# Minibinder against a C40 peptidase: reading the interface mutation by mutation

The target is a C40 family peptidase/lipoprotein from Pasteurellaceae. The binder is a 72-residue helical minibinder. The binding changes below are a computational model's predictions, as are the structures; nobody has observed them in an experiment.

Target sequence: MQNTMIKFLSHLGKMVSFCLIFSLLTLYSHNAMASLSTKAATPSQLAKSNKSSHINASQKVLNVYRQWAGTRYRLGGTSKAGIDCSAFVKTTMSAAFNVHLPRSTAEQRYSGRAIAKSELRPGDLVFFRKNHHVGVYVGGGKFVHAGSSTGVTIASLSDRYWAKTYTQSRRVL

Starting design: MSRAGYTFENAYYRLEESFYLKIGEIDEETERRMREFARRWVGGRDPEEFERNADRFVAELIREYRERKARQ

In the starting model, the binder lays helix 1 across the target. E17 sits at the centre: it forms a salt bridge with target R129, hydrogen-bonds to S149 and to the backbone of S148 and S149, and packs against G147 and W162. Around it, Y13 packs on R129 and H132, E9 on H132, R14 on S148, and Y20 on R160 and Y161, while E16 hydrogen-bonds to Y161. Off the helix, loop residue Y6 covers L75, and E48 on helix 3 pairs with R74.

Each mutant below is built on the working design, meaning the best design so far. If a mutant is predicted to be better, it becomes the working design; otherwise its mutations are dropped.

## The N-terminal loop and the face of helix 1

The first mutant is Y6I/R14A/Y20W, and it is predicted to be harmless, with no real change in either direction. I6 still covers L75, and W20 still packs on R160 and Y161, as the tyrosine did. A14 makes only marginal contact with S148, but N10 now packs on L75. Probably the retained greasy and aromatic contacts offset the shorter side chain at 14. The working design stays as it was.

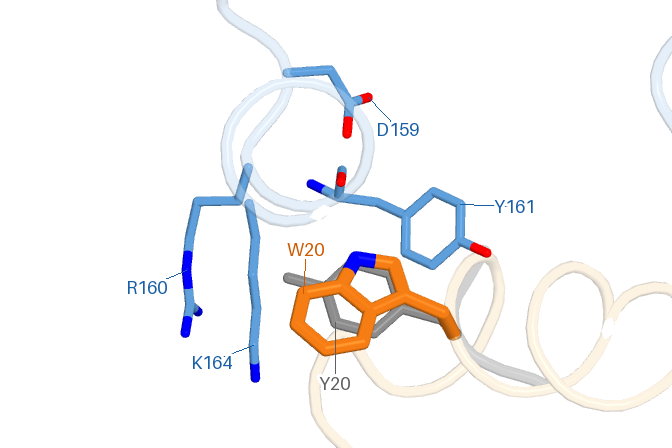
Close-up of Y20W near target residues R160, Y161 and K164, with the old side chain in gray, the new one in orange and the target in blue. In every panel, a dashed line is a polar contact in that particular model; a bond that most other predictions lack is treated as absent in the text.

Next comes Y13F/E17D/Y20F, which is expected to hurt badly. Y13 had packed on R129 and H132, Y20 on R160 and Y161, and E17 had held its whole network around R129 and the serines. The model no longer settles on a reliable pose, so there are no new contacts to compare. Aspartate keeps the charge but is shorter, which may leave it poorly placed for that network; the three mutations can't be separated.

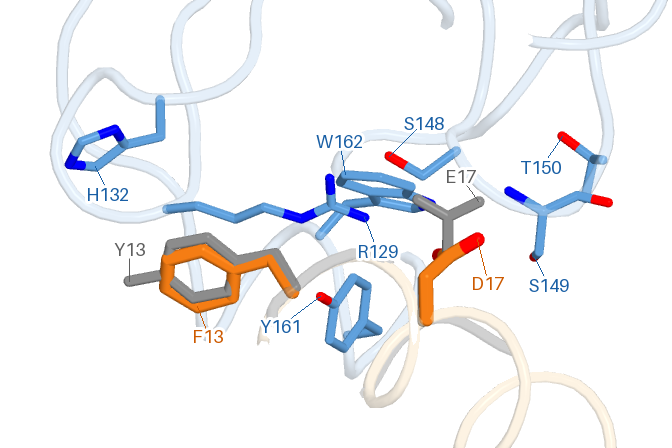
Close-up of E17D and Y13F, laid onto the earlier design's pose, near target residues R129, H132, S148, S149 and W162.

For Y13F/E16P the predicted effect is strongly negative. E16 had hydrogen-bonded to Y161 and packed on it. Proline can't make that side-chain hydrogen bond, and it tends to disrupt a helix when placed inside one, which is a likely reason the binding pose becomes unreliable. Y13F also removes a hydroxyl, and its share is unknown.

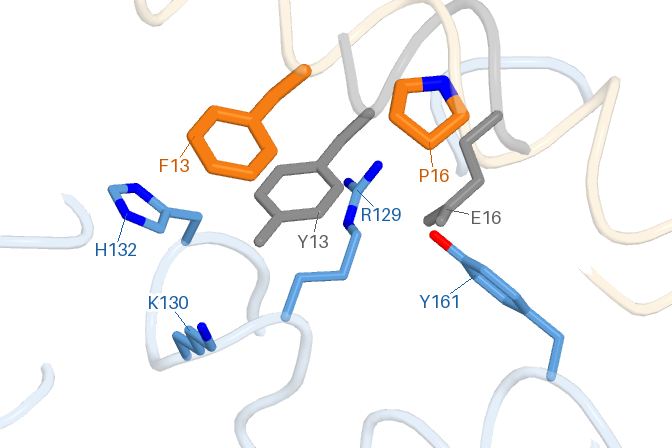
Close-up of Y13F and E16P near target residues R129, H132 and Y161.

S2G/E17K is predicted to be very harmful. S2 had no lasting contact with the target, so suspicion falls on position 17, although the pair isn't formally separated. Lysine reverses the charge that had paired with R129, and two positive groups there should repel each other. Again, the model offers no dependable pose.

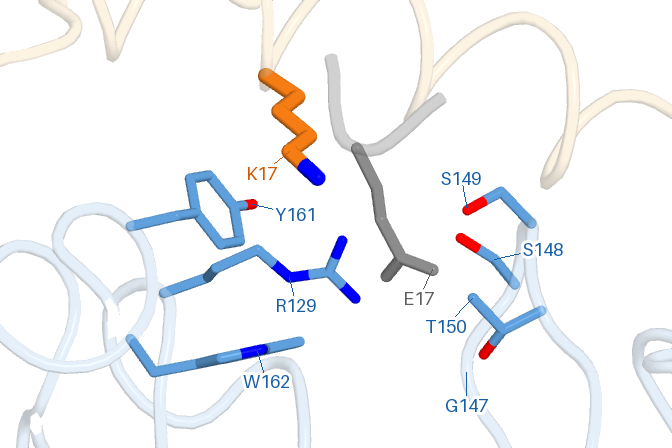
Close-up of E17K near target residues R129, G147, S148, S149 and W162.

## The flanks of helix 1

With N10F/L21Q, the modelled interaction gets weaker. Both positions are peripheral in the working design: N10 just reaches L75 and H132, and L21 just reaches S149 and T150. The new pose is too uncertain to read, so the contacts don't explain the loss. A bulky phenylalanine at 10 may crowd its surroundings, but that is only a guess.

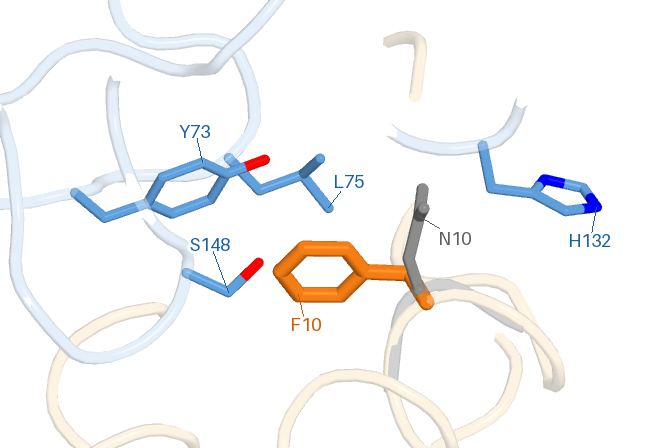
Close-up of N10F near target residues L75, H132 and S148.

M1W/Y13L/Y20F is expected to hurt, though less than the worst mutants so far. M1 had no steady contact. Y13 had packed on R129 and H132, and leucine lacks the aromatic ring that can stack against such side chains. That may matter, but no trustworthy pose confirms it, and Y20F changes at the same time.

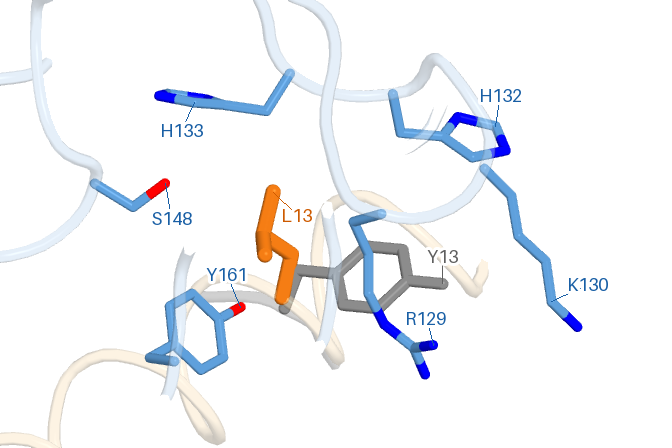
Close-up of Y13L near target residues R129, H132 and Y161.

In Y6F/Y20K, the predicted effect is negative, and large. Y20 had packed on R160 and Y161, with K164 close by. Lysine brings a positive charge to an already positive patch, so repulsion is a reasonable inference. Y6F keeps an aromatic ring for L75 and looks the milder change, but the model finds no firm pose and can't apportion the blame.

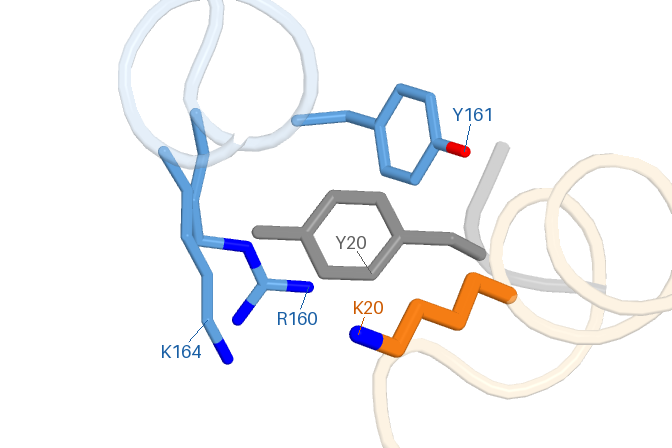
Close-up of Y20K near target residues R160, Y161 and K164.

## Helix 1 and helix 3 together

E9D/Y20F/E48D is predicted to be very helpful, and it becomes the working design. D9 still packs on H132 and now hydrogen-bonds to it too. F20 keeps R160 and Y161 and adds packing on K164. D48 preserves the salt bridge with R74. The extra contacts at 9 and 20 plausibly contribute, but the gain belongs to the three mutations together.

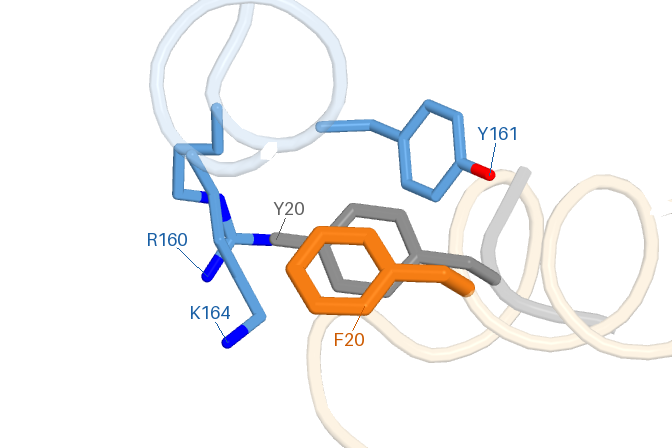
Close-up of Y20F near target residues R160, Y161 and K164.

For E28D/P47A, the modelled interaction gets weaker. Residue 28 touches nothing on the target before or after. P47 had packed on R74 from helix 3, and A47 hardly reaches it. The smaller side chain probably gives up useful surface there.

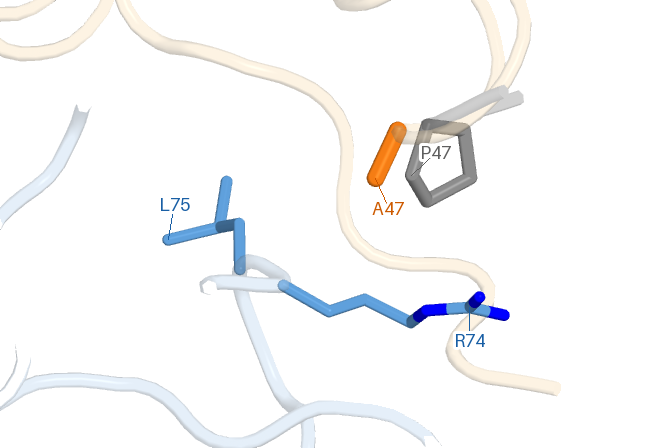
Close-up of P47A near target residues R74 and L75.

R3Q/E17P is expected to hurt severely. R3 sat near R74, a like-charged neighbour, so its loss alone might have been tolerable. E17, still bridged to R129 and bonded to the serines, now also packed on Y161. Proline has neither the charge nor the polar side chain for that role, and it also strains a helix. No pose emerges with confidence.

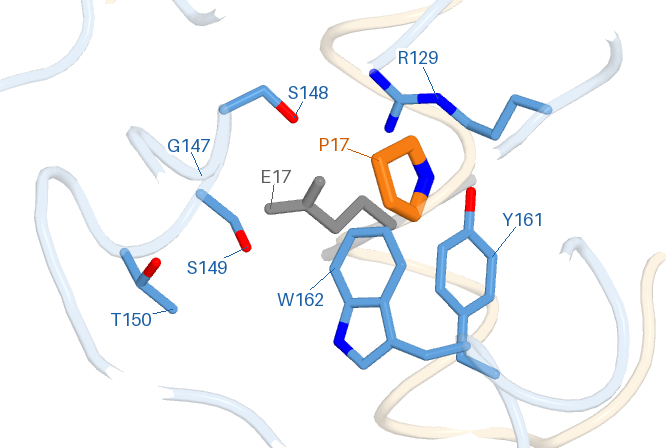
Close-up of E17P near target residues R129, G147, S148, S149 and W162.

## The L75 corner and the arginine loop

A4P/G5A is predicted to be helpful, and it becomes the working design. A4 had only grazed L75, whereas P4 packs on both L75 and G76. A5 stays at the fringe of L75, as G5 did. Elsewhere, E51 gains a hydrogen bond to the backbone of L75, while R14 loses its packing on S149. More nonpolar surface beside L75 is the likely benefit, though the two mutations arrive together.

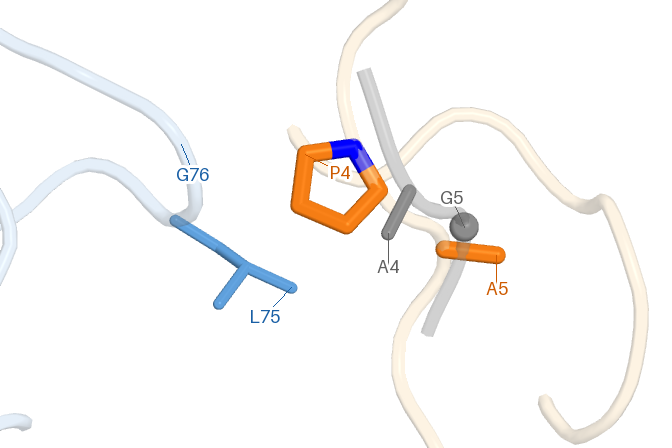
Close-up of A4P and G5A near target residues L75 and G76.

With S18A/E51K, the modelled interaction gets stronger, so this mutant is the new working design. The contacts at 51 don't predict that: E51 had a salt bridge with R72 and a hydrogen bond to the backbone of L75, while K51 only packs on R72, a like-charged partner. A18 stays at the margin of S149, as S18 did. The gains lie elsewhere, with N10 packing on L75, R14 on S149 and P47 on R74. Why the trade pays off remains unclear.

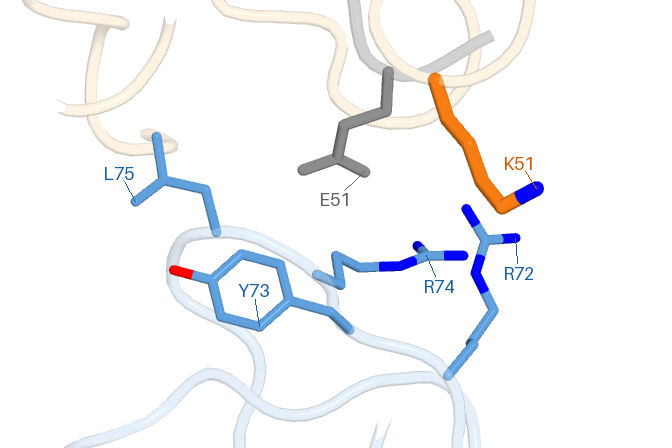
Close-up of E51K near target residues R72, R74 and L75.

F20H/P47A/N53E is predicted to be harmless, leaving binding about level, and the working design stays. H20 keeps R160 and Y161 but gives up K164. A47 still packs on R74 this time, and residue 53 has no steady contact either way. Retaining an aromatic ring at 20 may be why so little changes.

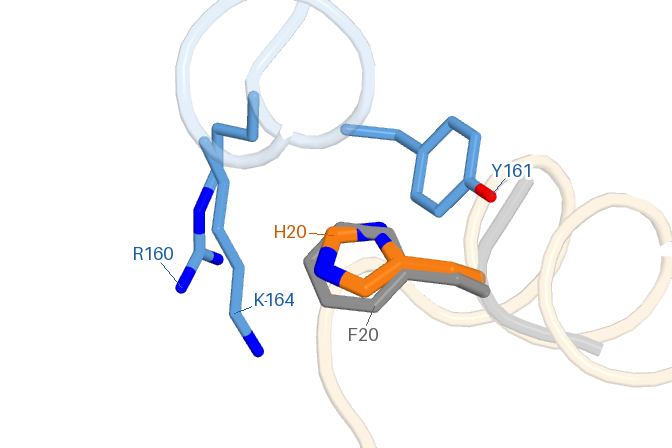
Close-up of F20H near target residues R160, Y161 and K164.

## Around E16 and E17

Y6I/E16K/D48Q is expected to hurt a great deal. Y6 had covered L75, E16 had hydrogen-bonded to Y161, and D48 had bridged to both R72 and R74. Two of the three mutations remove negative charge from a binder facing many arginines, which likely costs attraction. The pose is unreliable, so the shares can't be divided.

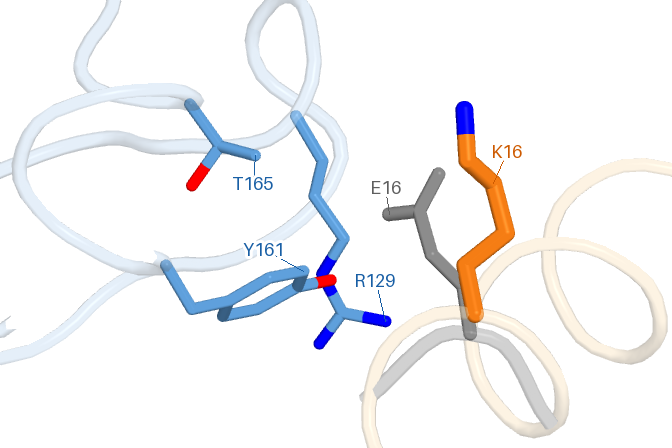
Close-up of E16K near target residues R129, Y161 and T165.

E16A/F20M is predicted to be harmful, to a plain rather than extreme degree. Here the pose holds. A16 has no hydrogen bond to Y161 and scarcely meets it, and M20 still packs on R160 and Y161 but not on K164. Losing a polar partner at 16 and an aromatic ring at 20 both fit the result.

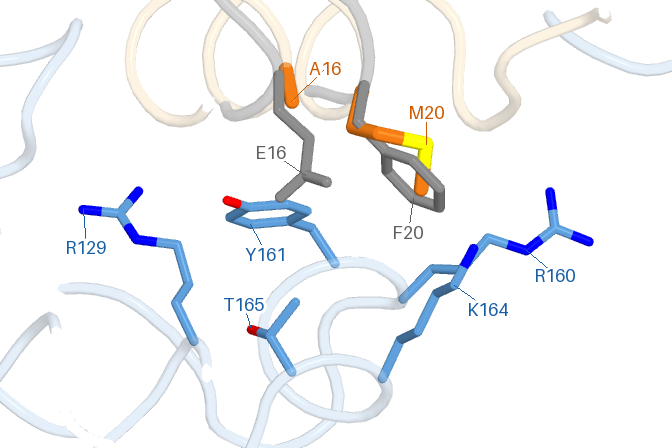
Close-up of F20M and E16A near target residues R160, Y161 and K164.

For R14N/E17Q, the predicted effect is strongly negative, even with a readable pose. Q17 still hydrogen-bonds to S148 and its backbone, and packs on S149, Y161 and W162, but the salt bridge with R129 is gone. Glutamine is close to glutamate in size but uncharged, so the missing charge is a likely cause. N14 keeps packing on S148 but loses the hydrogen bond R14 made to its backbone. A new bond from the backbone of A18 to S149 doesn't compensate, and F20 and K51 lose their packing on K164 and R72.

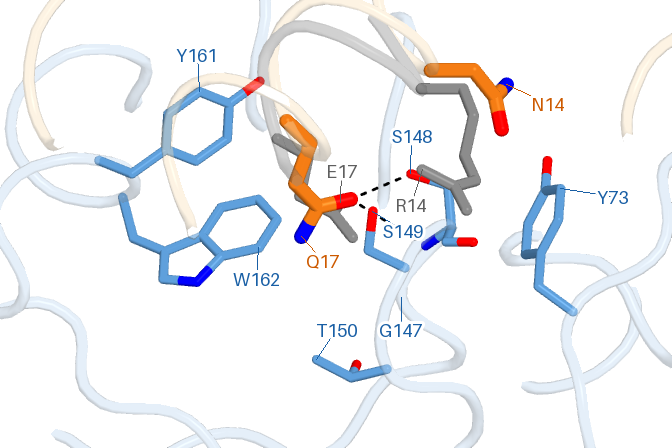
Close-up of E17Q and R14N near target residues S148, S149, Y161 and W162.

E16L/E17T is predicted to be very harmful, and the binder moves to a different pose. L16 now lies at the edge of I55, S58 and Q59, and T17 packs on L62. Without either acid, the binder probably has little to hold it at R129 and Y161.

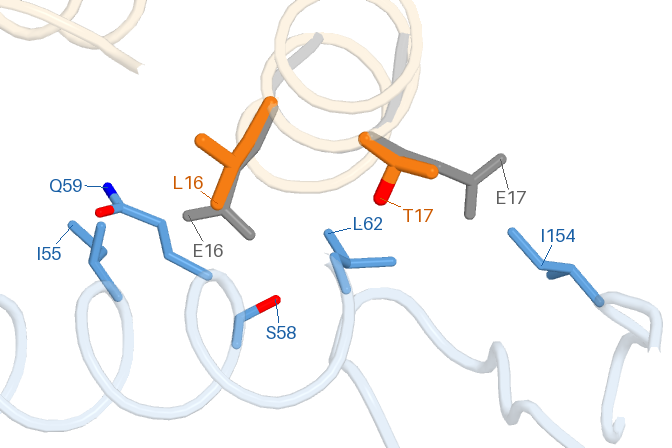
Close-up of E17T and E16L, with the old binder laid onto the new pose, near target residues I55, S58, Q59 and L62.

In Y6L/E17K, the modelled interaction gets much weaker. L6 could still offer L75 a nonpolar surface, but K17 again puts a positive charge where E17 had paired with R129. Repulsion is the simplest reading, and no confident pose is available to test it.

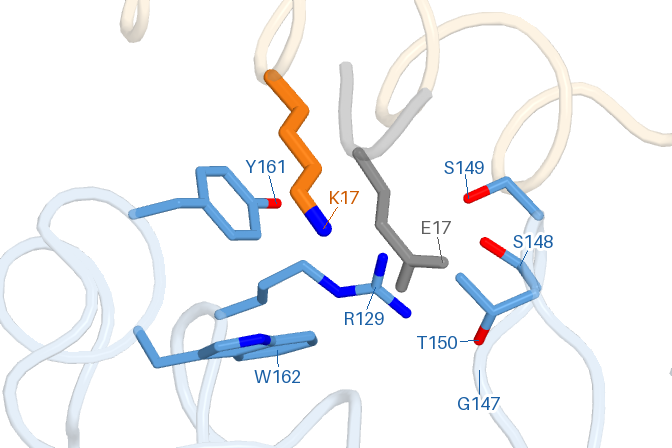
Close-up of E17K near target residues R129, S148, S149, Y161 and W162.

The overall best is therefore the working design set by S18A/E51K. It differs from the start by A4P/G5A/E9D/S18A/Y20F/E48D/E51K and is predicted to bind far better.

Final design: MSRPAYTFDNAYYRLEEAFFLKIGEIDEETERRMREFARRWVGGRDPDEFKRNADRFVAELIREYRERKARQ

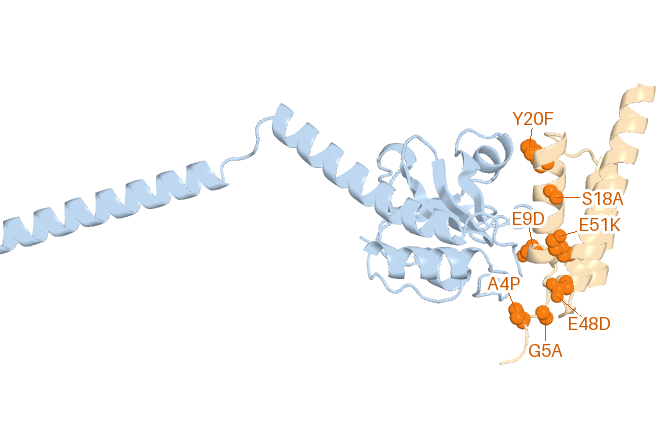
The whole final complex, with the target in pale blue, the binder in pale orange and the side chains that differ from the start as orange spheres.

## What this target wants from a binder

The predictions favor a negatively charged helix 1 set against a positively charged, partly aromatic surface. Glutamate at 17 is the clearest preference: aspartate, lysine, proline, glutamine and threonine all appear in strongly harmful mutants. Each had a companion mutation, but in one case that companion touched nothing. Glutamate at 16, facing Y161, also looks worth keeping, since proline, lysine, alanine and leucine all came with losses, though never alone.

Position 20 suits an aromatic side chain over R160 and Y161. Phenylalanine is part of the largest gain, and tryptophan and histidine appear in neutral mutants, while lysine and methionine appear in losing ones. Tyrosine at 13 is best left in place, because phenylalanine and leucine there came only with losses, again in company.

Around the edge, the predictions favor aspartate at 9 for H132, an acid at 48 for R72 and R74, and nonpolar surface near L75, with proline at 4. Proline at 47 is a weaker preference, as alanine there is harmful in one mutant and harmless in another. Lysine at 51 is favored too, but its contacts don't say why, so it is no licence to add positive charge elsewhere. Above all, avoid positive charge at 16, 17 and 20, and avoid proline in the middle of helix 1.